# Changing a nanobody against Cas2, trial by trial

The target was the CRISPR-associated endoribonuclease Cas2 from Natrialbaceae: MFVLITYDVPADRTRIYRKLLRKHLEHIQYSVFHGDITAGQLVTITQEIETRLEEDDSIYIFQADVSAAVECTVLGDAAEPGRRFT

The starting binder was a 125-residue nanobody: QVQLQESGGGTVQPGGSLKLSCSAAPELFGFIVTIGWFRQAPGQEREFVAGIRTLTGTTYYADSVKGRFTISRDNAMNAVYLQMNSVKAEDTAVYYCAATPQIVIRKKPGPYNYWGQGTQVTVSS

The predicted pose of the binder on its target:
Amino acid sequence: MFVLITYDVPADRTRIYRKLLRKHLEHIQYSVFHGDITAGQLVTITQEIETRLEEDDSIYIFQADVSAAVECTVLGDAAEPGRRFT
Amino acid sequence: QVQLQESGGGTVQPGGSLKLSCSAAPELFGFIVTIGWFRQAPGQEREFVAGIRTLTGTTYYADSVKGRFTISRDNAMNAVYLQMNSVKAEDTAVYYCAATPQIVIRKKPGPYNYWGQGTQVTVSS
């Protein structure tokens, strides 16, 4: 399955989730990660999130059966080269 | 539309036990969603009782029911259960099953956007 995970957490906690998600997913930018994973990997990621979760943390998980069902359009300043967004 | 159905309500003696069931659509048990139980006595505000994350099995309890009530899941049956033990008169209420439709992980589960019809639990001798 394709997943996109983003987190909205206090600034001093962003490193926790960046380190956690980097083990499983590709970093797109800032607090946004994506990739193709199994259902078992999603359970693992969720368990790791839950062990570190604090009152002001919110982690959003978006799922699709395949990455082809997800389109990305960039408006304004584009990310650095290595990716085409056209 | 998410469809939630409660069952198992009825009359039980003080100190007795009762098991409530909440049936939900299969897609709720394979994804990050919280299913919870709430209760409302006449003239009272609806209060949280217990919740479970369907993917991980992580459970949450109100202080008033800790040690007496147990929430569990059965993914094969697409059901969430509330085992009520050592019931008291103050447990008398309409019990509602509820679910979060958003895929979000927070320390405190919610908001709950889907609700069942409710099932009456009456504790009396």

The site on Cas2 combined a helical face, running from Leu42 to Glu50, a loop carrying Leu53, Glu54 and Glu55, and a strand from Ser58 to Gln63. The nanobody's CDR3 lay along that strand, with Ile103 and Ile105 making backbone hydrogen bonds to the target's Ile61 and Ile59. CDR2 covered the helix, where Arg53, Thr56 and Thr58 converged on the target's Glu50, while CDR1 contributed Phe31 and Ile32. Residues are numbered sequentially along each chain, without an antibody numbering scheme.

All structures and outcomes here were computed rather than measured, so real binding may differ.

## Trial 1: I103F

I103F, in CDR3, was expected to enhance affinity. The isoleucine had rested against the target's Ile61. Phenylalanine kept the backbone hydrogen bond to that residue but packed against the target's Tyr60 and Phe62, suggesting that a ring suited this aromatic stretch of the strand. The variant became the best design so far.

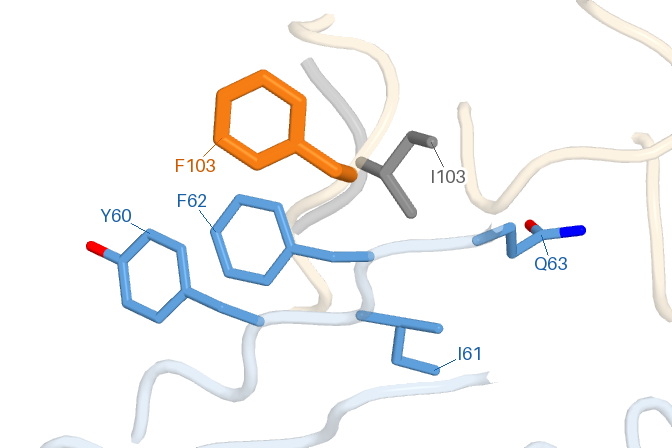
I103F, with the old side chain in gray, the new one in orange, and target residues Tyr60, Ile61, Phe62 and Gln63 in blue. In every panel, a dashed line is a polar contact in that particular model; the description keeps to bonds found in a majority of the models.

## Trial 2: G30Y, L55M and I105S

Together, G30Y, L55M and I105S sharply reduced predicted binding. The binder's Gly30 had only grazed Cas2, Leu55 had covered the target's Leu42, Val43 and Thr46, and Ile105 had nestled among the target's Ile49, Leu53 and Ile61. A small, polar serine seemed a poor match for that hydrophobic cluster, but the variant could not be placed reliably, and no single change could be blamed.

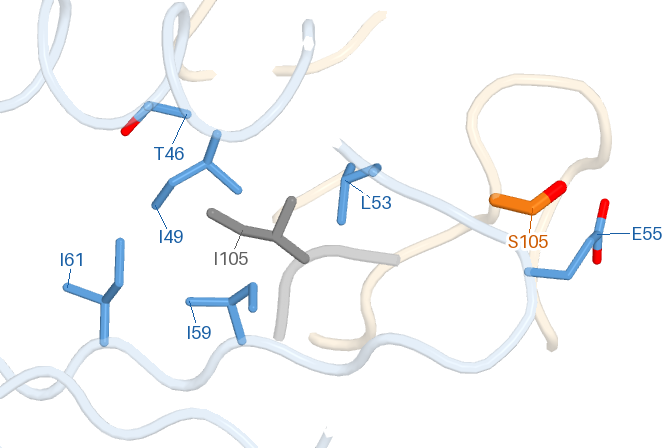
I105S laid onto the earlier design's pose, with target residues including Ile49, Leu53, Ile59 and Ile61.

## Trial 3: T54S

T54S, in CDR2, was expected to hurt. Neither threonine nor serine made a lasting contact with Cas2, so the contacts did not explain the result. The lost methyl group may have helped shape the loop between the binder's Arg53 and Leu55.

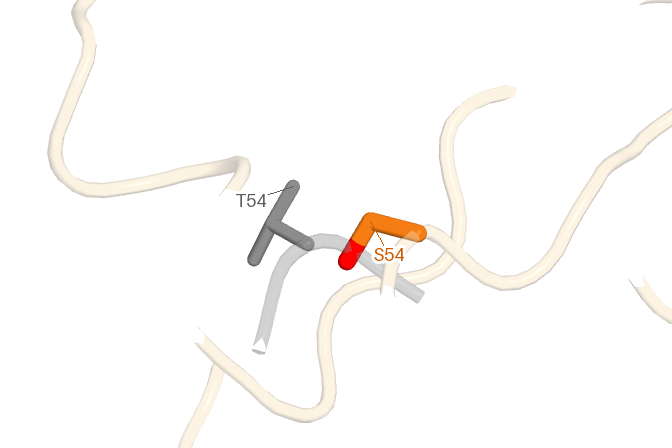
T54S, with no target residue close enough to be drawn.

## Trial 4: V104Y

V104Y was predicted to diminish binding greatly. The binder's Val104 had leaned on the target's Tyr60, between the CDR3 residues that paired with the strand. With tyrosine there, no dependable pose emerged. The much larger side chain may have been hard to fit while the backbones stayed paired.

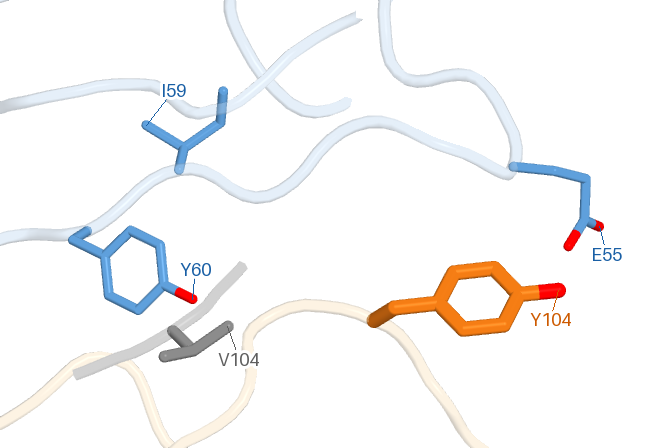
V104Y superimposed on the earlier design's pose, beside target residues Glu55, Ile59 and Tyr60.

## Trial 5: R106P

With R106P, predicted binding was reduced. The arginine had packed against the target's Ser58 and hydrogen-bonded to it, whereas proline made no persistent contact, and the nanobody shifted. Its Pro101 and Gln102 now met the target's Tyr60, and its Phe103 reached the target's Thr46. Meanwhile, binder residues Phe31, Ile32 and Leu55 lost their respective contacts with Gln63, Thr46 and Val43 of Cas2. The new packing apparently did not make up for those losses.

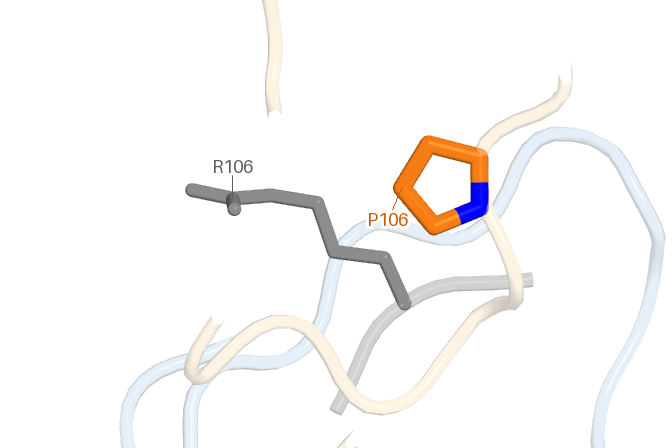
R106P, with the old binder laid onto the new pose and no target residue near enough to be drawn.

## Trial 6: I32E, L55I and I105F

The combination of I32E, L55I and I105F was expected to reduce affinity severely. All three binder positions had supplied nonpolar packing: Ile32 on the target's Thr46 and Ile61, Leu55 on the helix, and Ile105 between helix and strand. Burying a charge at 32 or crowding a ring into 105 could each have been costly, but there was no trustworthy pose to check either idea against.

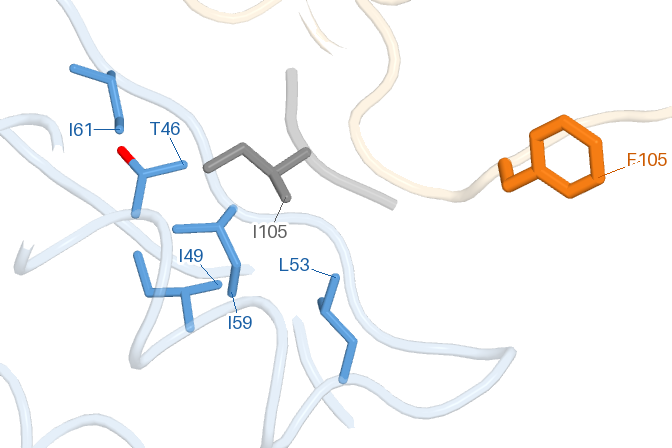
I105F overlaid on the earlier design's pose, among target residues Thr46, Ile49, Leu53, Ile59 and Ile61.

## Trial 7: G30Q, R53H and K107Y

G30Q, R53H and K107Y together were expected to hurt badly. The binder's Arg53 had formed a salt bridge with the target's Glu50, and its Lys107 had lain along the target's acidic loop. The variant, whose placement was uncertain, thus gave up positive charges facing glutamates, as well as the flexibility of Gly30. Any of these losses could have mattered.

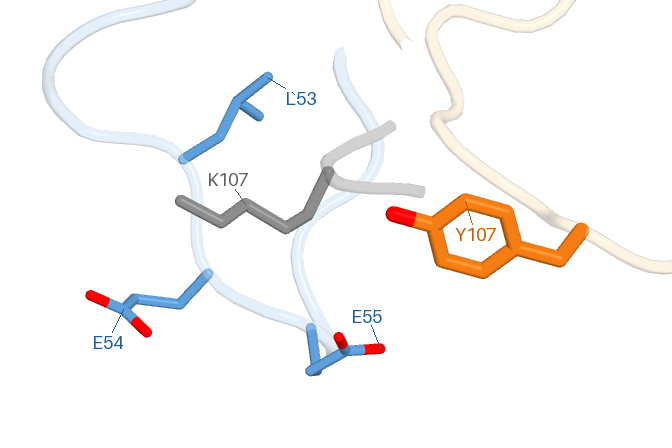
K107Y laid onto the earlier design's pose, next to target residues Leu53, Glu54 and Glu55.

## Trial 8: G30Y, R53Q and T56I

Predicted binding fell steeply with G30Y, R53Q and T56I, and no clear binding mode remained. The binder's Thr56 had touched the target's Thr46 and Gln47 and hydrogen-bonded to Glu50. An isoleucine side chain could not make that bond, nor could glutamine replace the salt bridge from the binder's Arg53. Depriving the target's Glu50 of partners was a plausible cause, though the tyrosine at binder position 30 may have contributed.

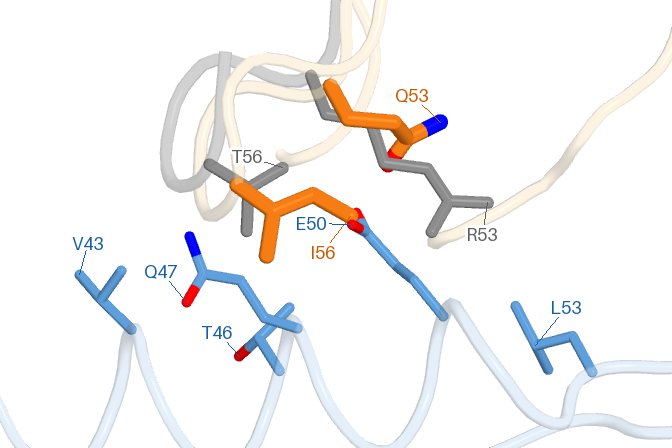
T56I and R53Q set onto the earlier design's pose, with target residues including Thr46, Gln47 and Glu50.

## Trial 9: I32L

I32L, in CDR1, was predicted to diminish binding markedly. Isoleucine had spanned Thr46 on the target's helix and Ile61 on its strand, and the leucine variant found no convincing pose. Since the two side chains share their size and nonpolar character, the position of the branch probably mattered, either for packing or for loop shape.

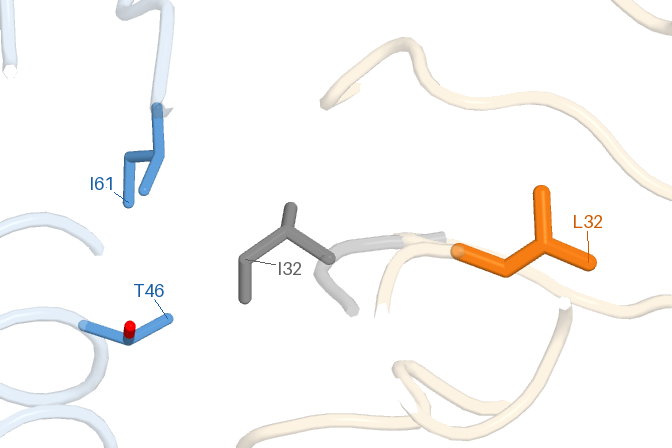
I32L placed on the earlier design's pose, with target residues Thr46 and Ile61.

## Trial 10: G30S, I35M and I105L

G30S, I35M and I105L were jointly expected to reduce affinity by a wide margin. In the binder, Gly30 had sat at the rim of the interface, Ile35 had made no regular contact with Cas2, and Ile105 had occupied the hydrophobic cluster. The modelled complex was too uncertain to separate an effect on the nanobody's own structure from one on the interface.

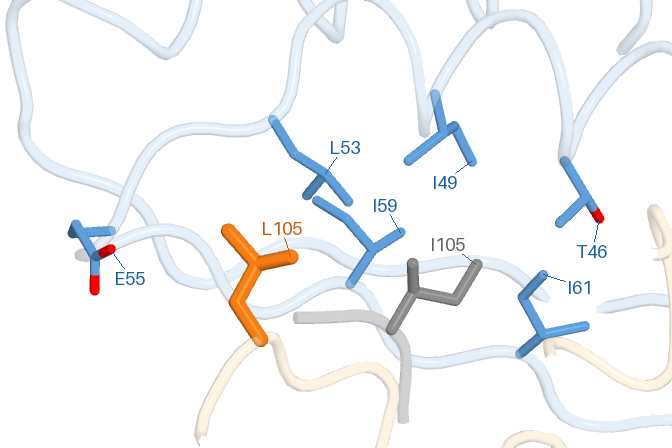
I105L superimposed on the earlier design's pose, with target residues including Ile49, Leu53, Ile59 and Ile61.

## Trial 11: L55V, V104P and I105T

With L55V, V104P and I105T, predicted binding was greatly reduced. Valine shortened the binder side chain that had covered the helix, proline constrained the CDR3 backbone beside the target's Tyr60, and threonine put a hydroxyl where isoleucine had met the target's Ile49 and Leu53. Each was a possible liability, but the variant had no reliable pose to inspect.

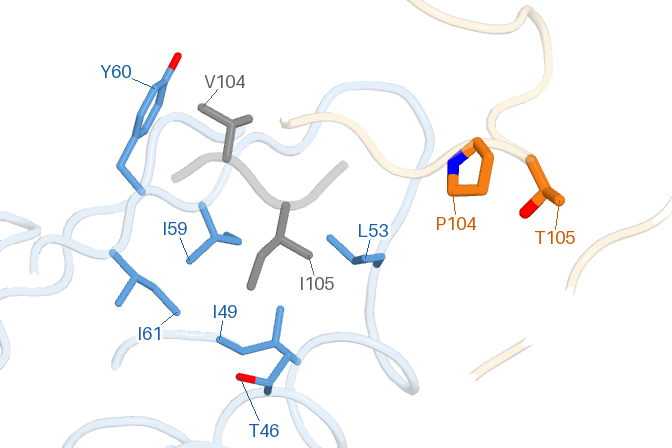
I105T and V104P laid onto the earlier design's pose, with target residues including Ile49, Leu53 and Tyr60.

## Trial 12: V33T and V104I

The pair V33T and V104I was expected to hurt. Binder position 33 had no stable contact with Cas2 before or after, and Ile104 rested on the target's Tyr60 as valine had. The contacts offered no explanation for the decline.

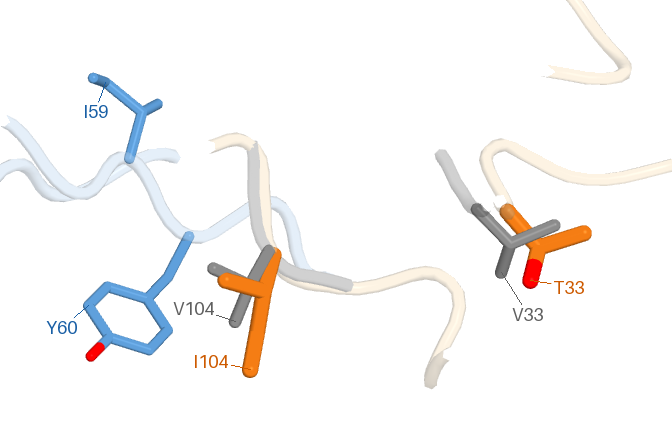
V104I and V33T, with target residues Ile59 and Tyr60.

## Trial 13: K107Y

On its own, K107Y was predicted to diminish binding sharply. The lysine had hydrogen-bonded to the backbone of the target's Leu53 and packed along Leu53, Glu54 and Glu55. Tyrosine left the pose unresolved, suggesting that this acidic loop favored a flexible, positive side chain over a bulky, neutral one. This change alone could have accounted for trial 7, although that did not clear the other two.

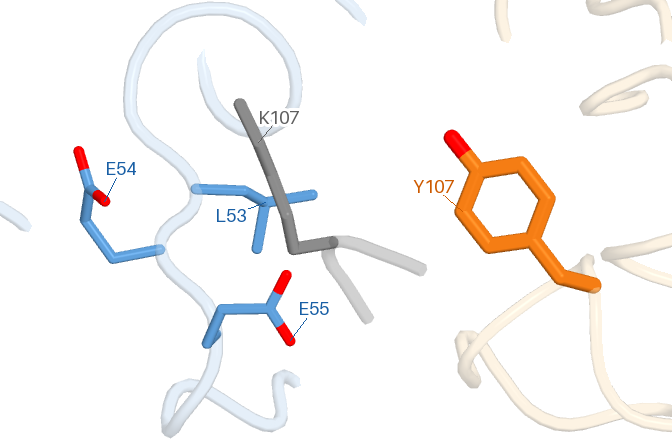
K107Y overlaid on the earlier design's pose, alongside target residues Leu53, Glu54 and Glu55.

## Trial 14: F31R, F103H and I105L

Together, F31R, F103H and I105L were predicted to boost binding. The binder's Arg31 lay against the target's Gln63, as phenylalanine had. His103 kept the backbone pairing with the target's Ile61 and the packing on Phe62, lost the contact with Tyr60, and added a hydrogen bond to the Ile61 backbone. Leu105 still met the target's Ile49 and Leu53, but traded packing on Ile61 for Ile59, its backbone partner.

Histidine's polar ring or leucine's different reach might have fitted the strand better, though none of the changes was tested alone. I105L had also appeared in trial 10, so it was evidently acceptable in different company. All three changes were carried forward in the best design so far.

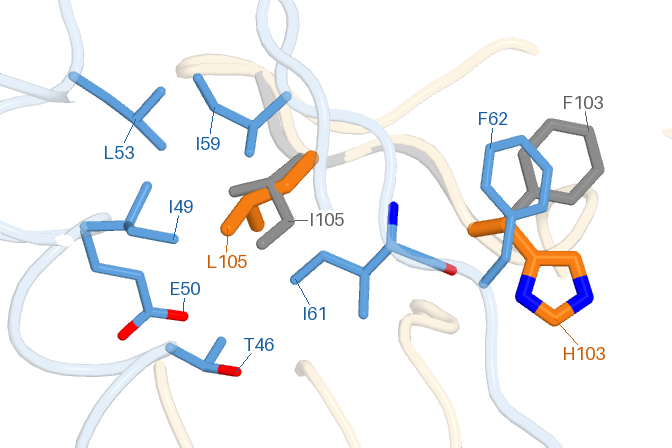
I105L and F103H, with target residues including Ile49, Leu53, Ile59, Ile61 and Phe62.

## Trial 15: G30K and V104W

G30K with V104W was expected to reduce affinity drastically, and the nanobody could no longer be positioned with confidence. Its Gly30 had by now been making a backbone hydrogen bond to the target's Gln63, which lysine might have disturbed. Tryptophan at 104 echoed the tyrosine of trial 4, again hinting that a large ring did not fit beside the target's Tyr60.

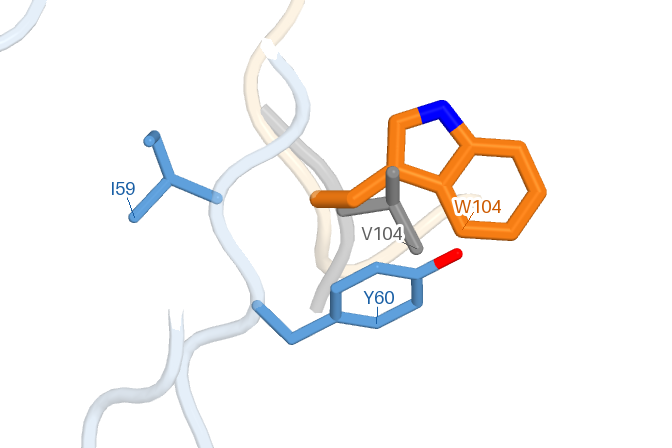
V104W, with target residues Ile59 and Tyr60.

## Trial 16: V33T and V104I

Applied to the design from trial 14, V33T and V104I improved predicted binding, and both joined the best design so far. As in trial 12, the binder's Thr33 had no steady partner on Cas2, and Ile104 packed against the target's Tyr60. The contacts did not explain the reversal. One possibility was that the new CDR3 neighbors, His103 and Leu105, better accommodated the slightly larger side chain between them.

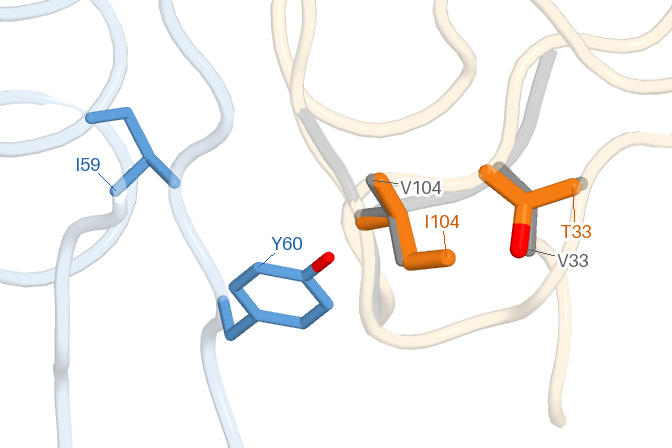
V104I and V33T, shown with Ile59 and Tyr60 of the target.

## Trial 17: H103F

H103F was expected to hurt considerably. Histidine had been packing on the target's Tyr60 and Phe62 while pairing with the backbone of Ile61. Phenylalanine instead sat against the target's Thr46 and Ile61, without the backbone bond. CDR1 loosened too: Gly30 and Arg31 lost the target's Gln63, and Ile32 lost the target's Ile61.

Phenylalanine had been favorable in trial 1, where the backbone bond survived. The better ring therefore seemed to depend on whether the surrounding sequence let it preserve that pairing.

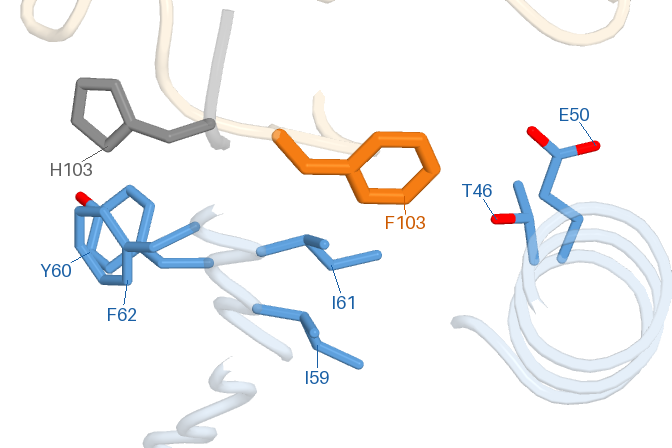
H103F, with target residues including Thr46, Tyr60, Ile61 and Phe62.

## Trial 18: K108R

K108R left predicted binding essentially unchanged. The lysine had made no consistent contact, while arginine reached the target's Glu55 and formed a salt bridge. The cost of ordering a long side chain and displacing water may have offset that gain. The change was not kept.

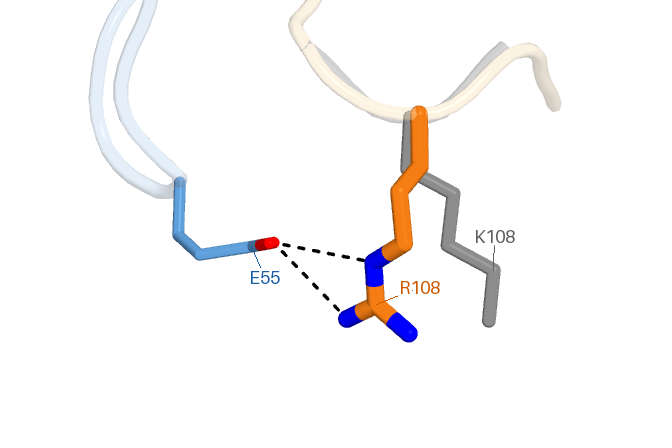
K108R, with target residue Glu55.

## Trial 19: L28S

L28S, in CDR1, was predicted to diminish binding substantially. Neither residue held a contact with Cas2, yet the binder's Gly30 and Arg31 let go of the target's Gln63. The target's Ile61 also lost the binder's Ile32, although it gained a contact from Leu105. Leucine at 28 had probably helped hold CDR1 in shape, and it was retained.

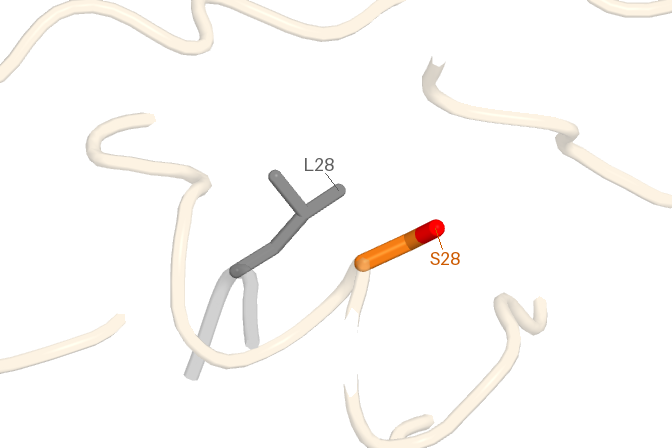
L28S, with the old binder laid onto the new pose and no target residue within drawing range.

## The resulting design

The best design overall came from trial 16: QVQLQESGGGTVQPGGSLKLSCSAAPELFGRITTIGWFRQAPGQEREFVAGIRTLTGTTYYADSVKGRFTISRDNAMNAVYLQMNSVKAEDTAVYYCAATPQHILRKKPGPYNYWGQGTQVTVSS

It differed from the start by F31R, V33T, I103H, V104I and I105L. Its predicted binding was greatly improved, and its interface was modelled with confidence.

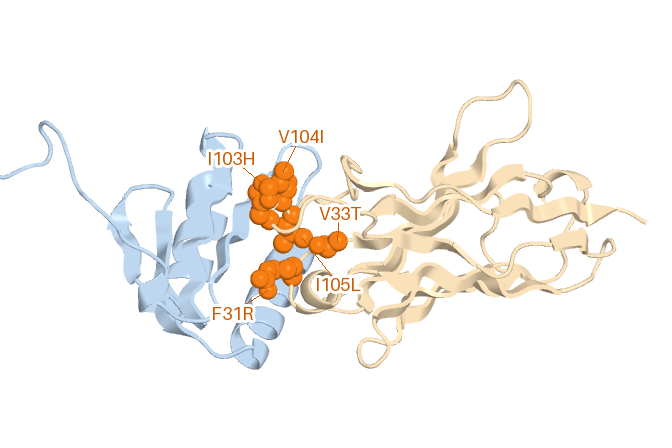
The whole final complex, with Cas2 in pale blue, the nanobody in pale orange, and the side chains that differ from the start as orange spheres.

## What Cas2 wants from a binder

The predictions favored a CDR3 paired with the target's strand, through backbone bonds from binder positions 103 and 105 to Ile61 and Ile59. Position 103 did best with a ring that met the target's Tyr60 and Phe62 while preserving that pairing, which in the final sequence meant histidine. Position 104 suited valine or isoleucine, depending on the surrounding sequence, and 105 suited leucine or isoleucine against the target's Ile49 and Leu53.

Around this core, the favored designs met polar groups with polar partners. The binder's Arg53, Thr56 and Thr58 surrounded the target's Glu50, its Arg106 bonded to the target's Ser58, and its Lys107 lay along the acidic loop. Binder residues Leu55 and Ile32 added nonpolar packing on the helix and strand, while Gly30 and Arg31 held the target's Gln63.

Single changes argued against tyrosine at binder positions 104 or 107, proline at 106, leucine at 32, and serine at 28 or 54, even though those last two positions made no direct contact. Polar or aromatic residues at 105 and replacements at 30, 53, 55 or 56 fared poorly too, but were tried only in combinations. Above all, the predictions favored side chains that worked together, since the same change could be expected to hurt in one sequence and help in another.